# Editing a nanobody against a plant SpoU-type methyltransferase

The target is a tRNA/rRNA methyltransferase SpoU type domain-containing protein from Magnoliopsida: MEKKVIESTIVVHNIAKRHNVGTMARSATAFGVTEVILVGRRDFNAFGSHGSTSHLCFRHFHSLNDARVYLKDKDFDICGVEITHDSLPVTQHPFTKSTAFLLGNEGTGLSAKECGICDFFVYIPQYGCGTASLNVTVAASIVLHHFGGPGTLRHATLCNYFRIEH

The starting binder is a nanobody (VHH): QVQLQESGGGLVQAGGSLRLSCAASGSISSNPAMTWYRQAPGKQREWVATMFSTGKLRYASSVEGRFTLSRDNAKNTVYLQMNSLKPEDTAVYYCNLNEYGRQYWGQGTQVTVSS

Predicted starting complex, target first:
């Protein structure tokens, strides 16, 4: 049988700070993402300039429903990153196919409309005391890293080495 | 506070069937997600299937079409019907309950599938 390419992407809908969108796009590139989906806001022009010189593309939709239709046509799951009574720990790798991750607003999390387009939810287990939330760009990097774990991405995706440069 | 008890494991020939049970007891709030995981010797634990509070079911690709989740609400018990078993299904199967990020684990039940 032919092997399907397993992909991930990020859906950006209600991210308050433009810097966080840029940082998430940079992390997404490091984890082999080739497309970032922007919904609603038209901040795409700034990020489009950066994308024209790399392998990362930005795709814009006016509504969450349009993004869902596009993603489901590509046979993606849509995964919200939010603690719910139904959410699964990302560390247990609950992924079966190409997955789009929807990250919530830095202050308010995922809205009901955002949750409405998701197929399931994951959370990032936190081991410290208290209820401090992760920065959205850190959360994106963590979920993308776990998605690419041993069972999802093949050896070829390891050609994108993470290195500390001096 | 919440205790989970798996049962129904055993030795079965390839192509055979088993039904695993996970009985939950203790202080359980509204229908939390109930998940089966498995771990083969020398391998990392892998997700098998989840029944969400809504009744929606998700299965790992390796078991879809062969494994079926069901629930008996009167007994607070979730079942995993495993059909067309393969040697690759040999593992310890763990039941997990996840309630707003708080996880509860059972002790596991061994499933061995001989060729």
């Amino acid at each position: 049988m032919e092997k399907k390419v397993i992909e991930s992407t990020i859906v950006v809908h209600n991210i308050a700070k433009r810097h966080n969108v840029g940082t998430m796009a940079r992390s997404a590139t490091a984890f082999g993402v080739t497309e970032v989906i922007l919904v609603g806001r038209r901040d795409f022009n700034a990020f489009g300039s950066h994308g024209s010189t790399s392998h990362l593309c930005f795709r814009h939709f006016h509504s969450l429903n349009d993004a869902r239709v596009y993603l489901k046509d590509k046979d993606f799951d849509i995964c919200g990153v939010e603690i719910t009574h139904d959410s699964l720990p990302v560390t247990q790798h609950p992924f079966t196919k190409s997955t789009a991750f929807l990250l919530g607003n830095e202050g308010t999390g995922l809205s009901a409309k955002e949750c409405g387009i998701c197929d399931f939810f994951v959370y990032i287990p936190q081991y410290g005391c208290g209820t401090a939330s992760l920065n959205v760009t850190v959360a994106a990097s963590i979920v993308l890293h776990h998605f690419g774990g041993p069972g999802t991405l093949r050896h070829a995706t390891l050609c994108n080495y993470f290195r500390i440069e001096h | 506070q919440v205790q989970l008890q798996e049962s129904g494991g055993g030795l079965v020939q390839a192509g055979g069937s088993l039904r695993l049970s996970c009985a939950a007891s203790g202080s359980i709030s509204s229908n939390p997600a109930m998940t089966w995981y498995r771990q083969a010797p020398g391998k990392q634990r892998e997700w098998v299937a989840t029944m969400f509070s809504t009744g929606k079911l998700r299965y790992a690709s390796s078991v879809e079409g062969r494994f079926t989740l069901s629930r008996d609400n009167a007994k607070n018990t979730v079942y995993l019907q495993m059909n067309s078993l393969k040697p690759e299904d040999t593992a310890v199967y763990y039941c997990n309950l996840n309630e707003y990020g708080r996880q509860y684990w059972g002790q596991g039940t061994q499933v061995t599938v001989s060729s």

All structures and binding effects here come from computation, and none has been tested experimentally. Numbering runs sequentially along each chain and follows no antibody scheme.

The site consists mostly of target loops, including I83 to P89 and H93 to T96, with Q92 in a helix and D77, F120 and F121 in strands. From the binder's CDR2, F52 and S53 meet target D86, while R58 pairs with target D77. In CDR3, Y100 rests against target T84 and H85. Framework residues Y37, W47, S61 and W105 cover the target around Q92, P94 and T96.

Each step edits the best design so far, called the reference, and is compared with it.

## 1. Y100Q/Q103Y

Following Y100Q/Q103Y, the target is predicted to be bound far worse than by the reference. Before these CDR3 edits, binder Y100 lies against target T84 and H85, while Q103 only grazes target P89 and Y123. The variant cannot be placed reliably on the target. Losing the ring at 100 is a plausible cause, though the edits are not separated, and both are dropped.

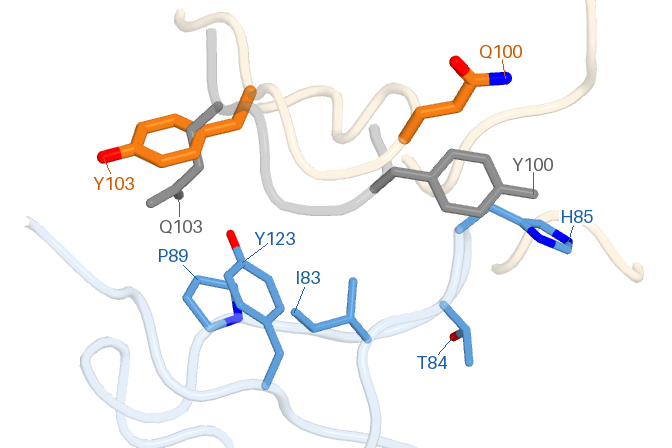
Y100Q/Q103Y, with old side chains in gray, new ones in orange, and target I83, T84, H85, P89 and Y123 in blue. Dashes in these pictures mark polar contacts in a single prediction; some don't hold up in repeat predictions, and the text doesn't count them.

## 2. R58Y/N98G

R58Y/N98G is expected to yield a much looser binder, so the reference stands. Binder R58 forms a salt bridge with target D77, hydrogen-bonds to the P94 backbone and leans on F120. In CDR3, N98 hydrogen-bonds to the target's S87 backbone. Tyrosine lacks the positive charge and glycine has no side chain, and either loss could explain why no convincing complex emerges.

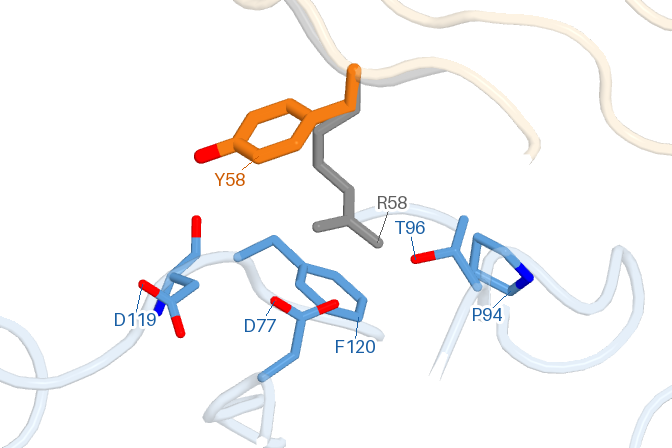
R58Y laid onto the earlier design's pose, beside target D77, P94 and F120.

## 3. Y100W

The Y100W form is predicted to grip the target more tightly, and it becomes the reference. Tryptophan keeps the packing against target T84 and H85, and a backbone-to-backbone hydrogen bond with H85 appears. Elsewhere, binder S53 now nestles against target D86. The larger ring may help seat CDR3 against the target loop in this version of the binder.

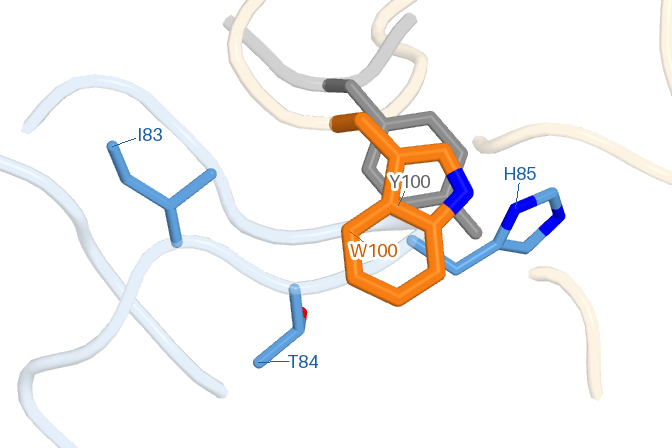
Y100W beside target I83, T84 and H85.

## 4. K56R/W100V

The model suggests that K56R/W100V leaves affinity far lower than before, and the pair is discarded. In the reference, K56 in CDR2 engages target D119 through a salt bridge and a hydrogen bond to its backbone, while W100 covers target T84 and H85. The variant's placement is uncertain. Arginine preserves the charge, whereas valine gives up a broad aromatic face, making W100V the likelier but unproven cause.

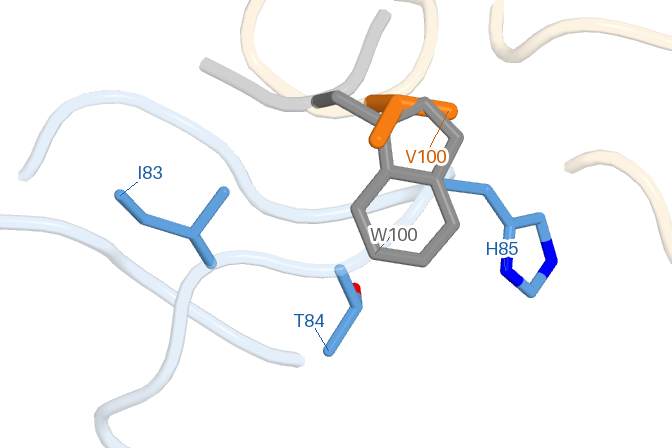
W100V with target I83, T84 and H85.

## 5. S53D/E99I

Variant S53D/E99I has much lower predicted affinity than the reference and is set aside. Binder S53 sits against target D86 and hydrogen-bonds to it through both side chain and backbone, while E99 in CDR3 only brushes target H85. The edits add a negative charge to one loop and remove one from another. With no dependable structure for the variant, the contacts cannot say which matters.

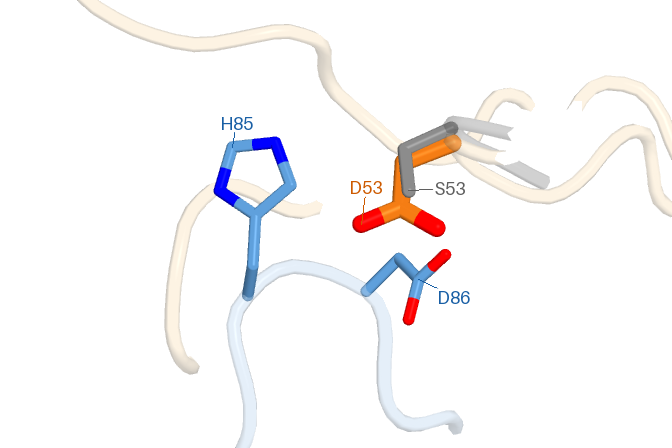
S53D superimposed on the earlier design's pose, near target H85 and D86.

## 6. P32G/F52R

Under P32G/F52R, computed affinity moves upward, and both edits enter the reference. Binder F52 lies against target D86, L88 and F120. Its replacement, R52, forms a salt bridge with D86, hydrogen-bonds to the D119 backbone and packs against F120 and F121. Binder N98 also gains contact with target L88.

Arginine seems well suited to this mixed surface, offering charge to the acid and a long side chain to the rings. Position 32 in CDR1 stays at the fringe of the interface, but glycine could contribute by freeing the loop.

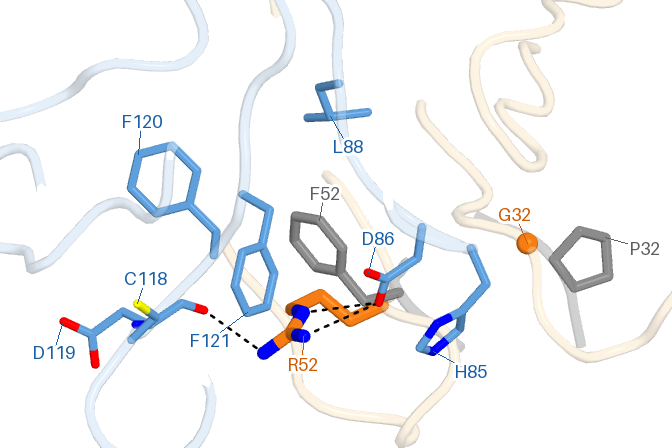
P32G/F52R among target H85, D86, L88, D119, F120 and F121.

## 7. R52Y/R58T

Following R52Y/R58T, the target is expected to be bound far more weakly, and the reference keeps its arginines. Neither tyrosine nor threonine can reproduce their salt bridges to target D86 and D77. No clear binding mode remains, which suggests that CDR2 relies on at least one of these arginines as an anchor.

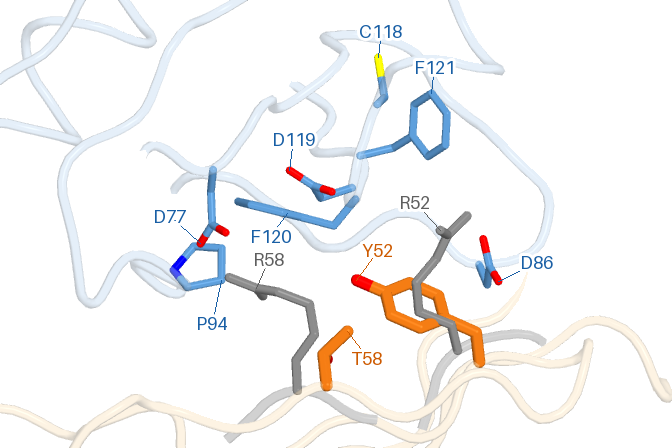
R52Y/R58T with target D77, D86, P94, D119, F120 and F121.

## 8. S53L/E99L

S53L/E99L yields a far looser binder in the prediction and is not kept. Leucine cannot make the side-chain hydrogen bonds that binder S53 offers target H85 and D86, and the variant finds no reliable position. Binder E99 hardly meets the target, yet a hydrophobic replacement again accompanies a large loss, so it may have an indirect role.

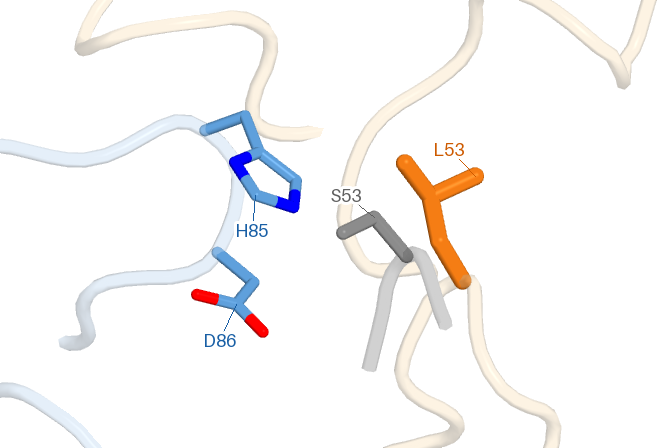
S53L beside target H85 and D86.

## 9. R52T/Y59N

The R52T/Y59N form is predicted to grip the target less tightly, leaving the reference unchanged. Binder T52 only skims target D86, giving up arginine's salt bridge and its contacts with target D119, F120 and F121. Position 59 in CDR2 grazes target T96 both before and after. The loss therefore probably arises at 52, where threonine is short and uncharged.

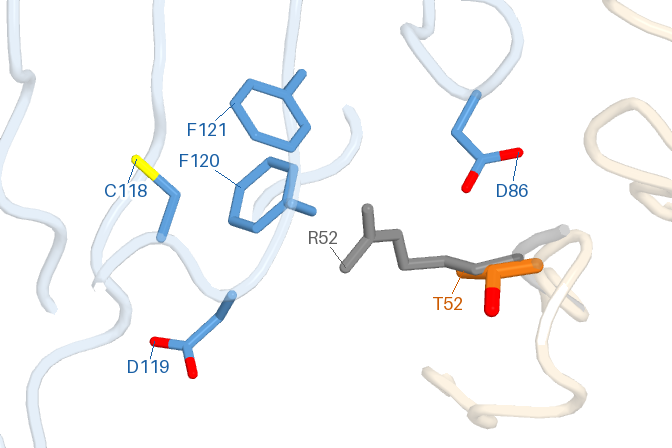
R52T with target D86, D119, F120 and F121.

## 10. R52K/R58K

The model suggests that R52K/R58K leaves affinity much lower, so neither edit is retained. Lysine could in principle still pair with target D86 and D77, yet no trustworthy complex forms. Charge alone appears insufficient. At one or both positions, arginine's flat guanidinium group may be needed to combine a salt bridge with hydrogen bonding and packing against aromatic rings.

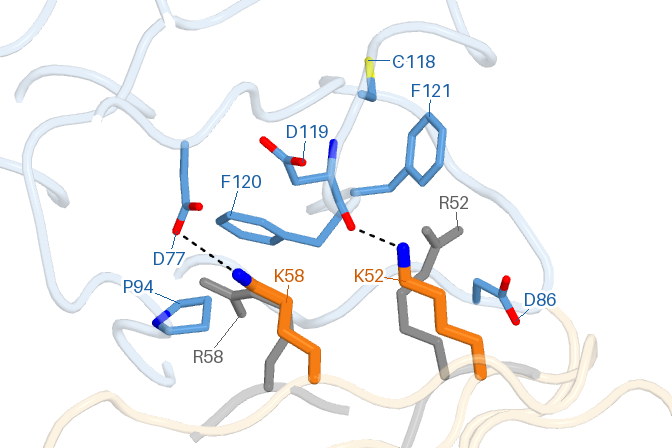
R52K/R58K among target D77, D86, P94, D119, F120 and F121.

## 11. T54N/Q103E

Variant T54N/Q103E has higher predicted affinity and becomes the reference. In CDR2, T54 has no consistent target contact, while N54 lightly touches target D86. Binder E103, like the glutamine it replaces, only brushes target P89 and Y123, and binder N98 loses its packing against target L88. These contacts do not explain the gain, and neither edit can be credited alone.

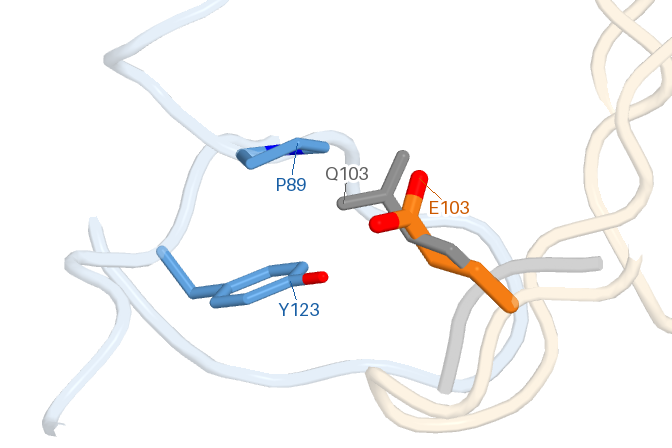
Q103E near target P89 and Y123.

## 12. W100Y

Under W100Y, modelled affinity hardly moves, and the reference retains W100. Both rings lie against target I83, T84 and H85, with the same backbone hydrogen bonds to T84 and H85. Tryptophan's advantage in step 3 thus seems to depend on the surrounding sequence: with the later edits in place, either aromatic residue serves.

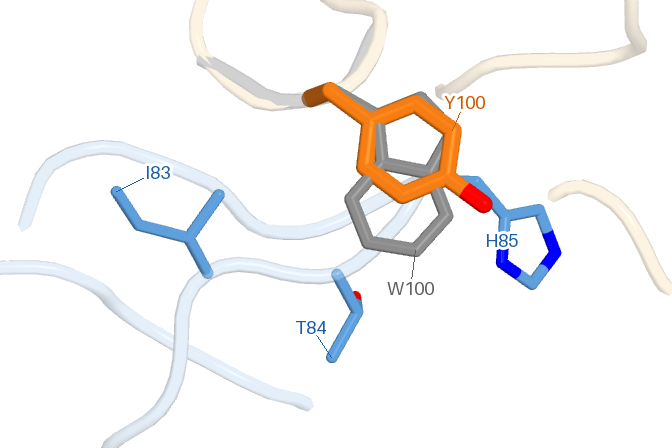
W100Y beside target I83, T84 and H85.

## 13. S53I/W100R

Following S53I/W100R, predicted binding is far worse than for the reference, and the pair is rejected. Isoleucine removes the binder hydroxyl that bonds to target H85 and D86, while arginine replaces the ring lying along target I83 to H85. The variant has no well-defined placement, perhaps because both edits disturb its hold on the same target loop.

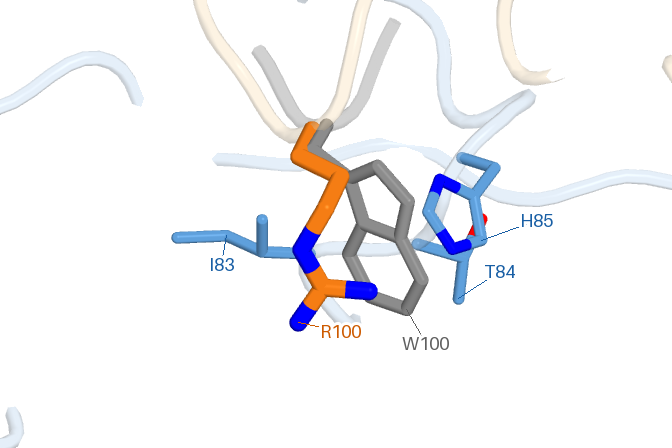
W100R with target I83, T84 and H85.

## 14. A33Y

A33Y, applied to the reference, is computed to yield a much looser binder and is dropped. The methyl group of A33 in CDR1 sits directly against target D86. With tyrosine there, no credible complex is found, most likely because the space is too tight for a ring.

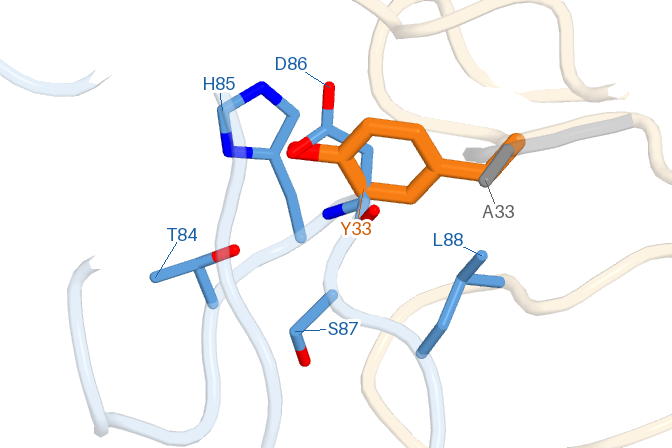
A33Y laid onto the earlier design's pose, alongside target T84 to L88.

## 15. R58Y

The R58Y form is expected to grip the target far less tightly, so R58 stays. Tyrosine might still lean on target F120, but it cannot replace the salt bridge to D77 and may miss the P94 backbone. The binder's position again becomes uncertain. This isolates an edit from step 2 and shows that, in the current reference, it is enough to cause a large predicted loss.

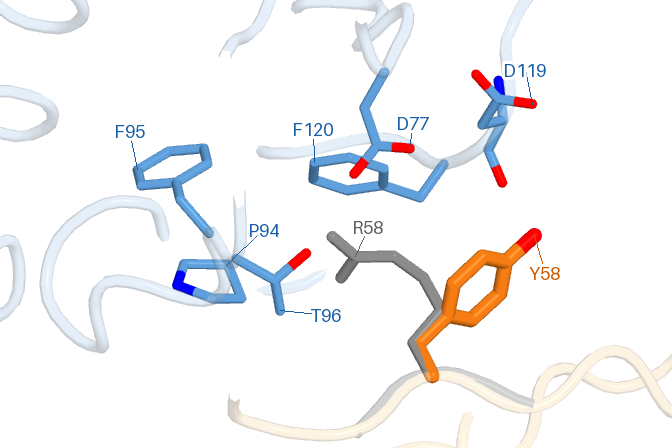
R58Y superimposed on the earlier design's pose, with target D77, P94 and F120.

## 16. N31H/T35R

The model suggests that N31H/T35R leaves affinity far below that of the reference, which is kept. Both CDR1 positions make only glancing contact beforehand, N31 with target H85 and D86, and T35 with target L88. Such light contacts do not explain why the variant lacks a reliable fit, although a long arginine at 35 might crowd the interface.

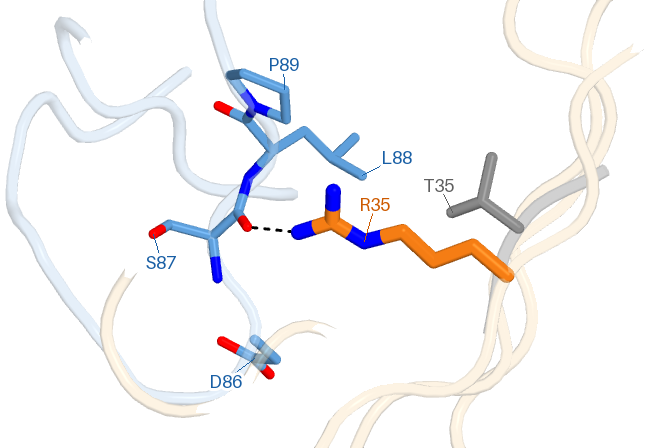
T35R near target D86, S87, L88 and P89.

## 17. A33V/G101L

Variant A33V/G101L has far lower computed affinity and is discarded. Binder A33 abuts target D86, and the backbone of G101 in CDR3 hydrogen-bonds to target Y123. Both edits add bulk where the chains approach closely, and leucine also restricts the backbone more than glycine does. Either could account for the absence of a convincing complex.

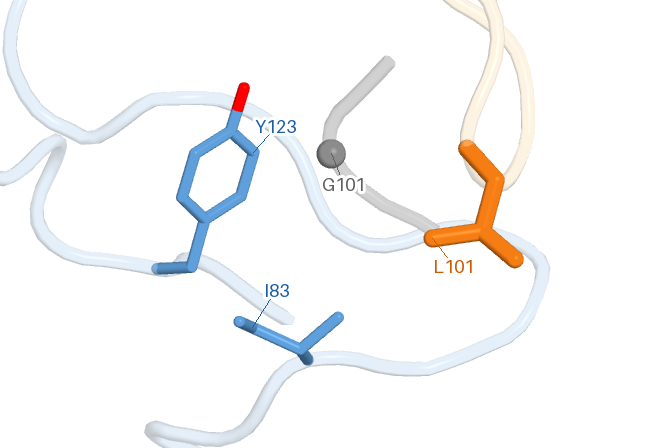
G101L beside target I83 and Y123.

## 18. S53D

Under S53D, predicted affinity stays about level, and the reference keeps serine. Binder D53 preserves the hydrogen bond to target H85, along with the backbone hydrogen bond and packing to D86. It loses the side-chain bond to D86 and brings a like charge close, which binder R52 may offset. This tolerance casts suspicion on E99I in step 5, although that earlier binder lacks R52.

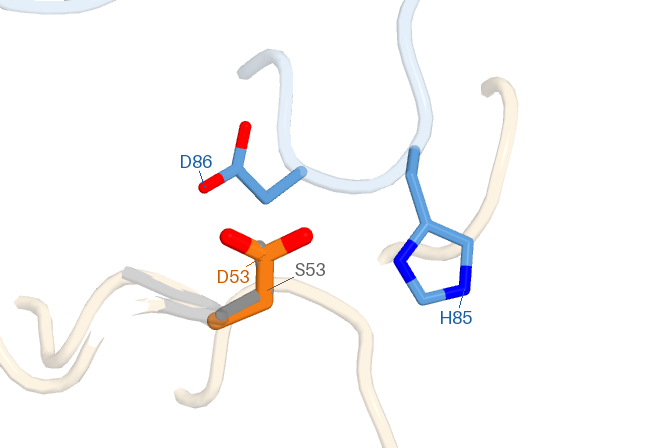
S53D with target H85 and D86.

## The resulting design

The best design carries P32G/F52R/T54N/Y100W/Q103E. Its interface is modelled with confidence, and it is predicted to bind far better than the starting nanobody.

Its sequence is: QVQLQESGGGLVQAGGSLRLSCAASGSISSNGAMTWYRQAPGKQREWVATMRSNGKLRYASSVEGRFTLSRDNAKNTVYLQMNSLKPEDTAVYYCNLNEWGREYWGQGTQVTVSS

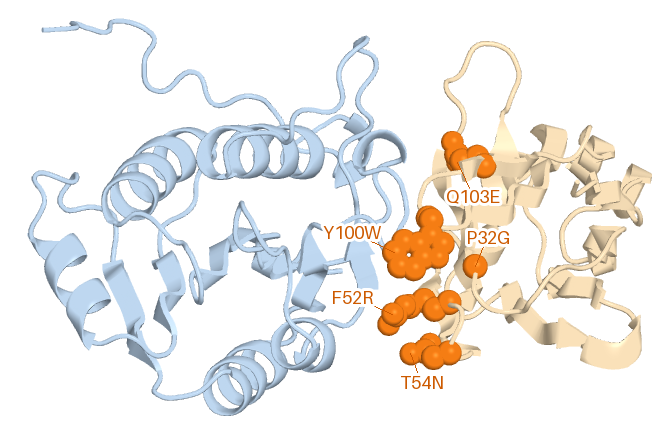
The whole final complex, with the target in pale blue, the binder in pale orange and side chains that differ from the start as orange spheres.

## What this target wants from a binder

The predictions favor arginines at binder positions 52 and 58, where they pair with target D86 and D77, hydrogen-bond to the target backbone and lie against the aromatic patch around F120. They also favor tryptophan or tyrosine at 100, along target I83 to H85, and a small polar residue at 53, either serine or aspartate, to bond with target H85.

Close approaches appear to suit small residues, with binder A33 against target D86 and G101 beside target Y123. Framework Y37, W47 and S61 hold the target around Q92, P94 and T96, though no step tests them. Binder N54 and E103 are favored as a pair, for no evident structural reason.

The predictions argue against tyrosine at 33 or 58, and against replacing both arginines, even with lysines. Nonaromatic residues at 100, hydrophobic residues at 53 or 99, and added bulk at 35 or 101 also look unfavorable, though that evidence comes only from paired edits.